# Reshaping a nanobody against an Actinomycetota protein

Target, an unannotated protein from an Actinomycetota bacterium, or possibly one domain of it: MRFGCDGRDAATIYFDLHQRTLRHELYFLPAPEDQARKAELAIWVLQRNHDLYGTRFSMGPEGDIYLTGRLALEHLTVGELDRIIGVLYEVVERWFGAAVKIAYGPRT

Starting nanobody: QVQLQESGGGLVQPGGSLRLSCTASESINRIYLMGWYRQISGKERELVARIFLDDGATDYSDSVKGRFTITRDNTKNTVYLQMNSLKRGDTAVYYCNALLMKFLIPSNIWGQGTQVTVSS

Numbering runs sequentially along each chain, without an antibody scheme. The site combines a hydrophobic patch, including target Phe28, Val92, Phe96, Val100 and Tyr104, with charged target residues Glu33, Glu93 and Lys101. The nanobody meets it with all three binding loops (CDRs) and framework Tyr37.

All structures and binding effects here are computed predictions, not measurements. Each design makes substitutions in the template, the best nanobody so far.

## Design 1

Q: CDR1's Tyr32 rests on target Phe96 and Gly97, and CDR2's Phe52 on target Val100, Lys101, Tyr104 and Gly105. Binder Thr58 and Phe103 only graze the surface. What does Y32L + F52L + T58H + F103I do?

A: It is predicted to be very harmful. No reliable pose emerges. Shrinking several aromatic side chains together may remove too much packing.

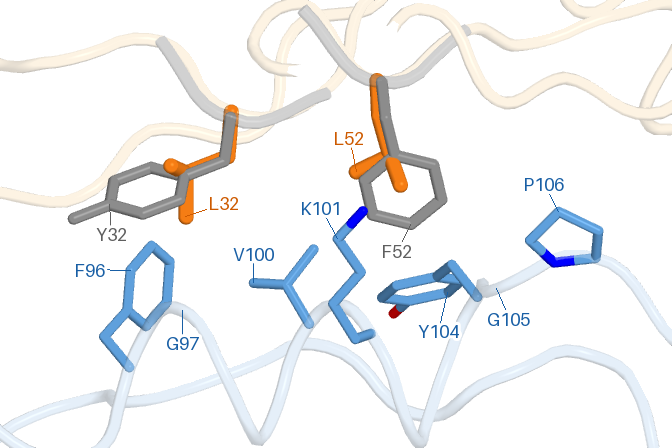
F52L and Y32L laid onto the template's pose near target Phe96, Val100 and Tyr104, with old side chains gray, new ones orange and target residues blue. Only one of the repeated predictions is pictured each time, with dashes for its possible hydrogen bonds; the text follows the consensus of the predictions, so the two can differ.

## Design 2

Q: In CDR3, Leu99 contacts target Pro30, Val100 and Tyr104, Leu104 contacts target Tyr89 and Glu93, and Ser107 has no steady partner. How does L99Y + L104N + S107R fare?

A: The set is predicted to be harmful. Tyr99 hydrogen-bonds to target Tyr104, and binder Arg107 and Lys102 form salt bridges with target Asp9. Asn104 keeps only Tyr89, so lost hydrophobic packing may outweigh these gains.

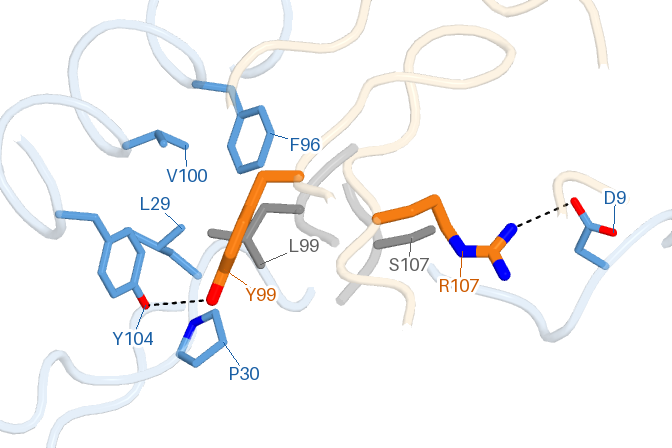
L99Y and S107R with target Asp9, Phe96 and Tyr104.

## Design 3

Q: CDR1's Leu33 lies against target Val100 and Tyr104, while binder Ser107 is free. What follows from L33V + S107Q?

A: These substitutions are predicted to be very harmful, leaving the pose uncertain. The shorter valine may fail to reach the hydrophobic patch, though glutamine could also contribute.

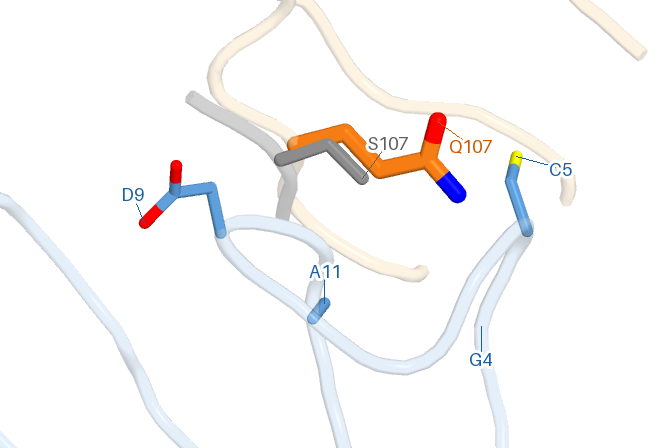
S107Q near target Cys5, Asp9 and Ala11.

## Design 4

Q: L99V + S107N shortens the binder leucine touching target Pro30, Val100 and Tyr104, and changes the free serine. What happens?

A: This pair is predicted to be harmful. The complex cannot be modelled confidently; perhaps valine fills Leu99's space poorly.

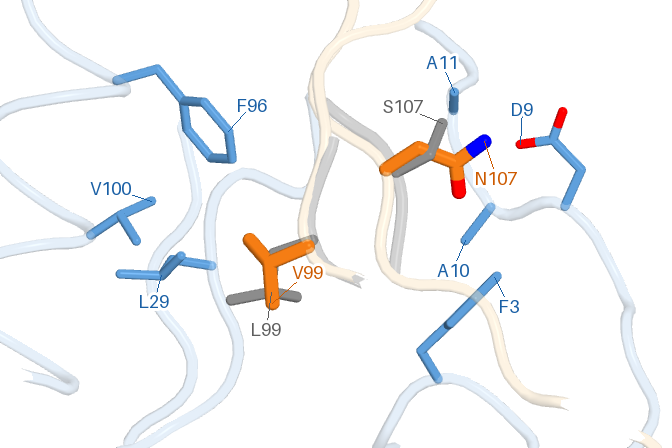
L99V and S107N with target Asp9, Leu29 and Val100.

## Design 5

Q: CDR1's Arg30 pairs with target Glu93, and CDR3's Pro106 sits on target Phe28, Val92 and Phe96. Binder Ile28 and Ser107 lack steady partners. What about I28L + R30S + P106I + S107N?

A: Together they are predicted to be harmful. The Glu93 bridge disappears and Ile106 misses Val92, although binder Asp59 gains a bridge to target Arg37. The contacts do not single out a cause.

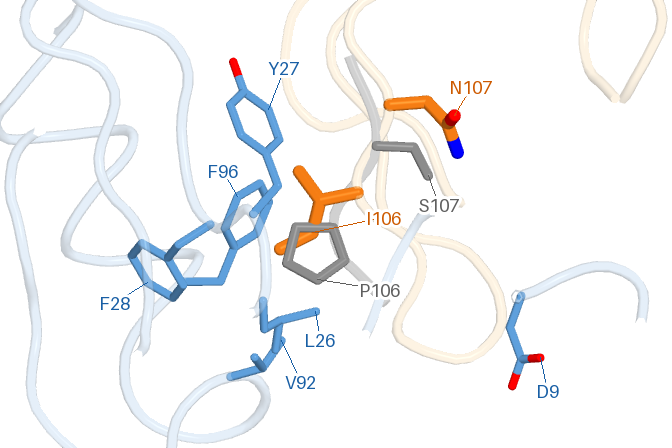
P106I and S107N with target Phe28, Val92 and Phe96.

## Design 6

Q: Binder Leu33 and Pro106 both lie on the hydrophobic patch, whereas Ser107 and Ile109 make no lasting contact. How does L33W + P106V + S107R + I109N perform?

A: The combination is predicted to be very harmful, with no dependable pose. Tryptophan may be too bulky; alongside design 3, this tentatively suggests that position 33 needs a leucine-sized side chain.

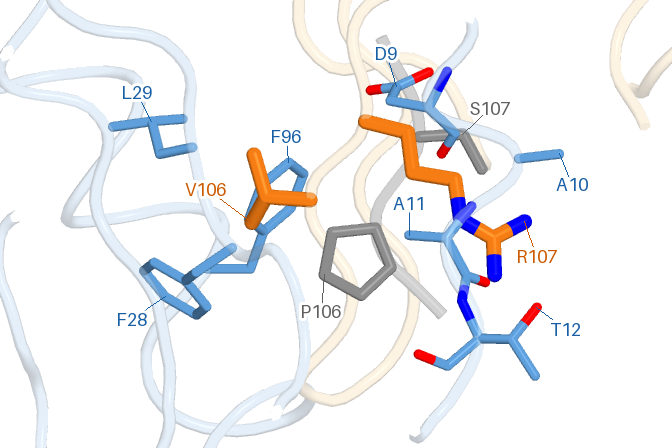
P106V and S107R laid onto the template's pose near target Asp9, Phe28 and Phe96.

## Design 7

Q: R30S + K102R + P106L replaces the binder's partner for target Glu93, an unengaged CDR3 lysine, and the proline on target Phe28, Val92 and Phe96. What is the effect?

A: The trio is predicted to be helpful and becomes the template. Leu106 contacts target Tyr27, Leu29, Pro30 and Phe96, and forms a backbone hydrogen bond with target Ala11, something proline cannot donate. Binder Leu104 now reaches target Leu26 and Leu88. Since Ser30 and Arg102 have no steady partners, repacking of CDR3 is the likely benefit.

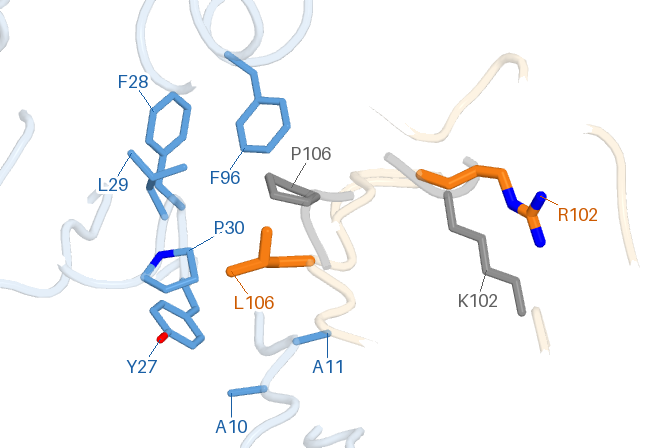
P106L and K102R with target Ala11, Tyr27 and Phe96.

## Design 8

Q: Binder Tyr32 covers target Phe96 and Gly97, CDR3's Met101 touches target Phe28, Val92 and Phe96, and binder Asn108 brushes target Arg8 and Asp9. What does Y32N + M101R + N108S bring?

A: It is predicted to be harmless, with no clear gain, so the template stays. Arg101 preserves methionine's packing and hydrogen-bonds to the backbone of target Tyr27 and Phe28. Asn32 hardly reaches Phe96 and the Ala11 bond goes, so gains and losses may cancel.

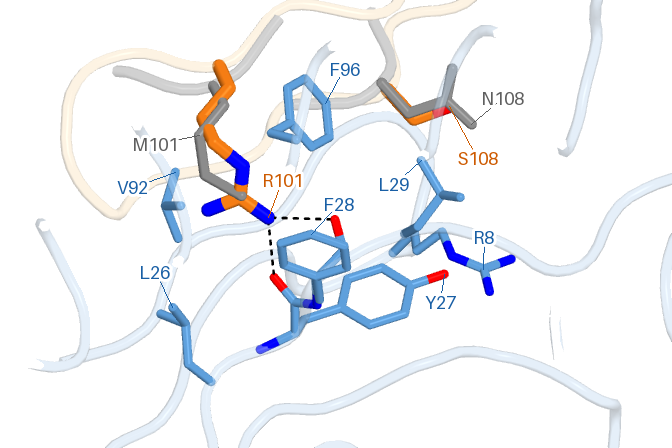
M101R and N108S with target Tyr27, Phe28 and Phe96.

## Design 9

Q: CDR2's Arg50 bridges to target Glu33 and both packs against and hydrogen-bonds to target Tyr104, though it lies near the like-charged target Arg37. Binder Tyr32 covers target Phe96, and Ile105 grazes target Ala11. How does Y32F + R50N + I105S do?

A: This design is predicted to be very harmful. Phe32 keeps tyrosine's contacts, but Asn50 loses the salt bridge and scarcely meets Tyr104. Arginine's charge and reach are probably missed most.

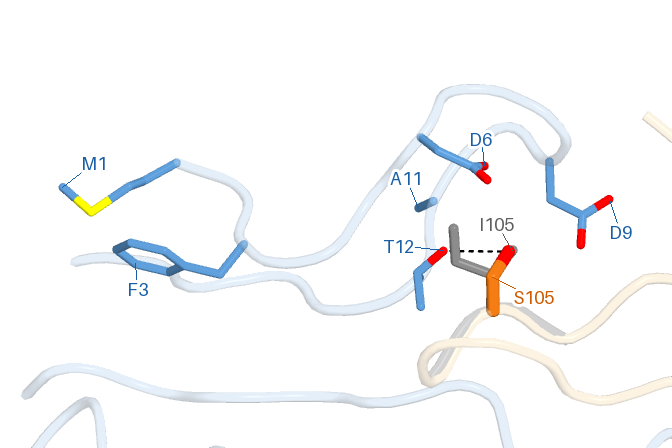
I105S with target Asp9, Ala11 and Thr12.

## Design 10

Q: Binder Leu104 nestles among target Ile13, Leu26, Leu88, Tyr89 and Val92. Binder Phe52 covers target Val100 and Tyr104, while Phe103 and Asn108 make glancing contacts. What comes of F52D + F103V + L104T + N108A?

A: The four are predicted to be very harmful, and no convincing pose results. Placing charged or polar groups against two hydrophobic surfaces is a plausible cause.

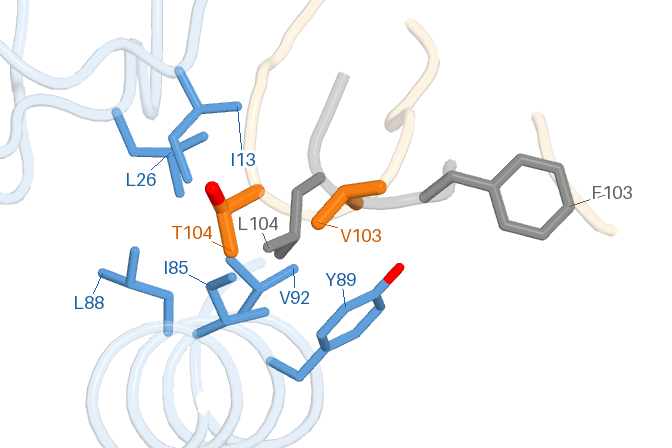
L104T and F103V laid onto the template's pose near target Leu26, Leu88 and Tyr89.

## Design 11

Q: Binder Met101 rests on target Phe28, Val92 and Phe96, and Phe103 skims target Tyr89. What does M101R + F103G change?

A: The pair is predicted to be helpful, giving a new template. Arginine's long stem keeps the packing while it hydrogen-bonds to the backbone of target Tyr27 and Phe28. Gly103 may ease the loop's turn. Design 8 also carried M101R without a net gain, so the accompanying substitutions evidently matter.

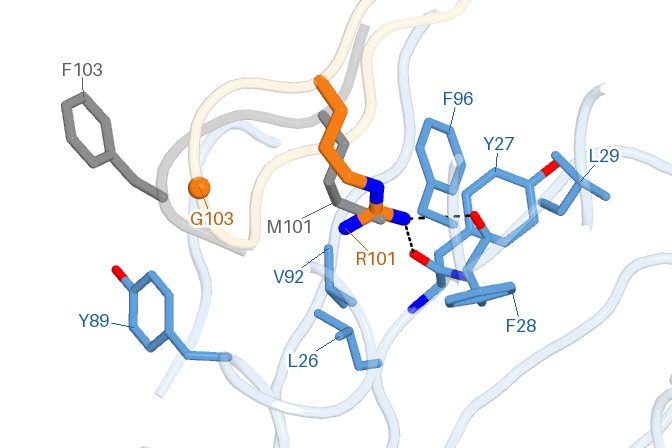
M101R and F103G with target Tyr27, Phe28 and Tyr89.

## Design 12

Q: In CDR2, Arg50 pairs with target Glu33, and Asp54 and Asp55 with target Lys101. Binder Ile105 touches target Ala11. What about R50H + D54Y + D55Q + I105N?

A: These are predicted to be harmful. His50 still packs on target Tyr104, but all three salt bridges vanish, as does binder Tyr37's hydrogen bond to Glu33. The lost charge pairing is the likely cost.

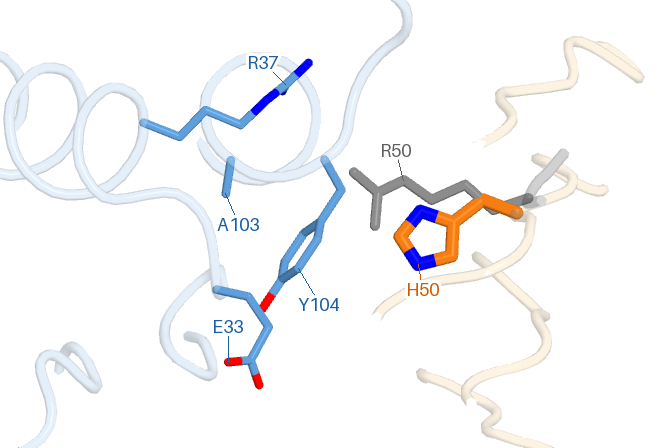
R50H with target Glu33, Arg37 and Tyr104.

## Design 13

Q: Binder Asp54 pairs with target Lys101, and Leu106 contacts target Tyr27, Leu29, Pro30 and Phe96. How does D54S + L106I compare?

A: The exchange is predicted to be harmless but no improvement, and is not kept. Ile106 shifts to target Phe28, Val92 and Phe96, and binder Arg101 loses its backbone bonds. Ser54 makes no steady contact, suggesting that Asp55 alone may suffice for Lys101.

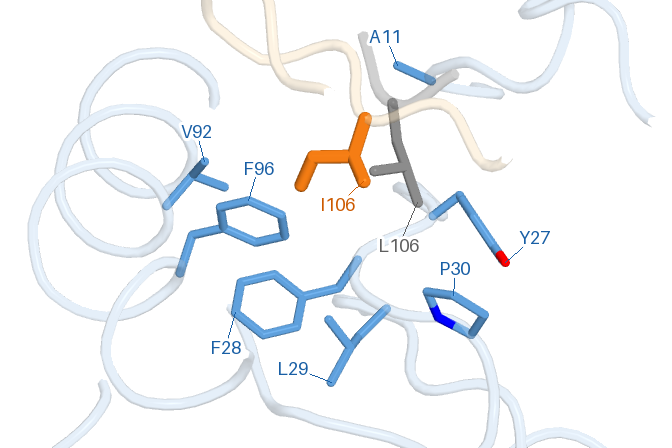
L106I with target Phe28, Val92 and Phe96.

## Design 14

Q: Binder Ile105 touches target Ala11, Leu106 lies by target Tyr27 and Phe96, and Ser107 brushes target Asp9. What does I105L + L106P + S107L do?

A: It is predicted to be harmless, roughly matching the template, which stays. Leu105 meets target Thr12, and binder Pro106 meets target Tyr27, Phe28 and Phe96. Binder Arg101 trades its backbone bonds for a bridge to target Glu93, apparently an even exchange.

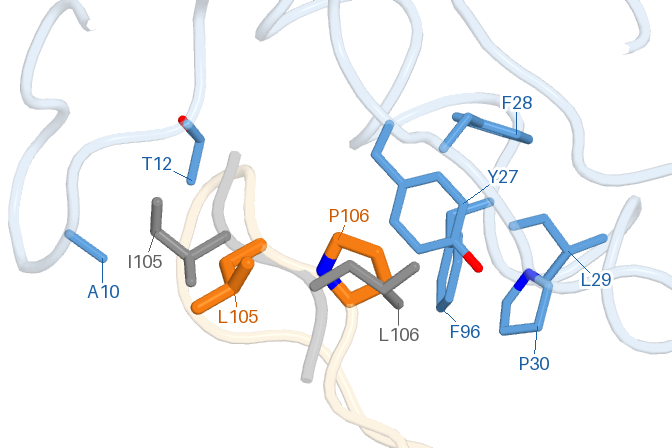
L106P and I105L with target Thr12, Phe28 and Phe96.

## Design 15

Q: Binder Leu104 occupies the pocket of target Ile13, Leu26, Leu88 and Tyr89, and Ile105 touches target Ala11. How does L104M + I105V fare?

A: Though conservative, the pair is predicted to be harmful. Met104 keeps the same partners and Val105 moves to target Ala10. The contacts offer no clear explanation; flexible methionine may fit less snugly.

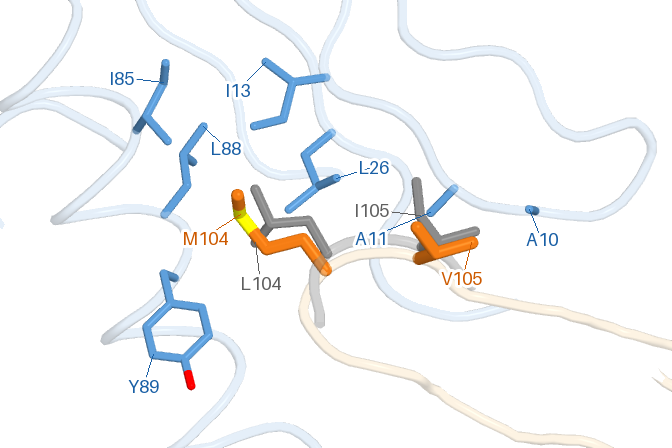
L104M and I105V with target Ala10, Leu26 and Tyr89.

## Design 16

Q: In CDR2, Phe52 spans target Val100, Lys101, Tyr104 and Gly105, and Ala57 touches target Pro106. In CDR3, Ile105 meets target Ala11, and Leu106 target Tyr27, Leu29, Pro30 and Phe96. What follows from F52L + A57G + I105L + L106P?

A: The set is predicted to be helpful and is carried forward. Leu52 keeps only Lys101 and Gly105, but binder Tyr32 reaches target Val100, and binder Asp59 and Arg101 bridge to target Arg107 and Glu93, respectively. Binder Arg50 moves clear of target Arg37. Positions 105 and 106 pack as in design 14, so the smaller CDR2 residues may allow a better seating. F52L also appeared in design 1, underlining the importance of context.

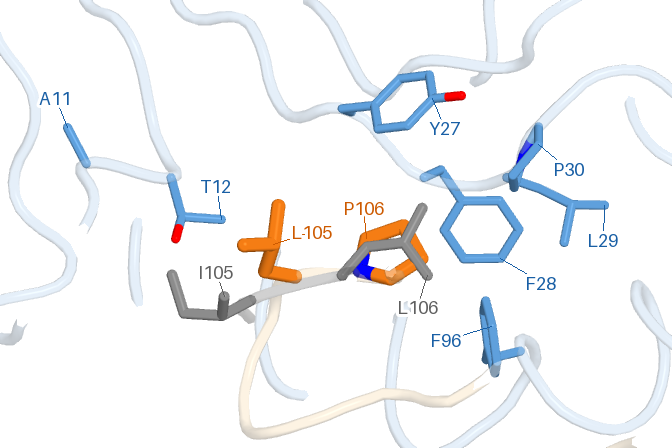
L106P and I105L with target Thr12, Tyr27 and Phe96.

## What this target wants

Design 16 is the best overall, predicted to be far better than the start, with a confidently modelled interface. It carries R30S + F52L + A57G + M101R + K102R + F103G + I105L, with proline restored at 106.

Final nanobody: QVQLQESGGGLVQPGGSLRLSCTASESINSIYLMGWYRQISGKERELVARILLDDGGTDYSDSVKGRFTITRDNTKNTVYLQMNSLKRGDTAVYYCNALLRRGLLPSNIWGQGTQVTVSS

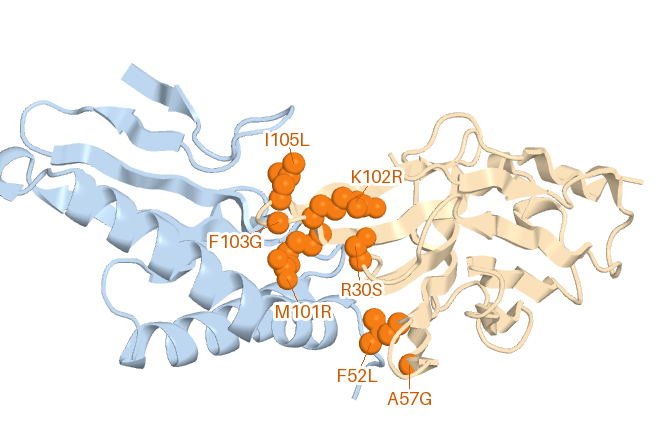
The final complex, with the target pale blue, the binder pale orange and side chains that differ from the start as orange spheres.

The predictions favor hydrophobic packing bordered by matched charges. Binder Tyr32 and Pro106 cover target Phe96, leucines at 33 and 99 meet target Tyr104, and Leu104 fills the pocket by target Leu26 and Tyr89. Binder position 106 can also take leucine or isoleucine, and 52 suits phenylalanine or, in the right setting, leucine.

Among charges, they favor binder Arg50, supported by Tyr37, at target Glu33; at least one aspartate at 54 or 55 for target Lys101; and Asp59 for target Arg37 and Arg107. Arginine at binder position 101 combines packing with polar bonds.

They disfavor resizing binder Leu33 or Leu99, replacing Arg50 or Leu104, and putting a charge at 52. Every design combines substitutions, so these preferences remain inferences.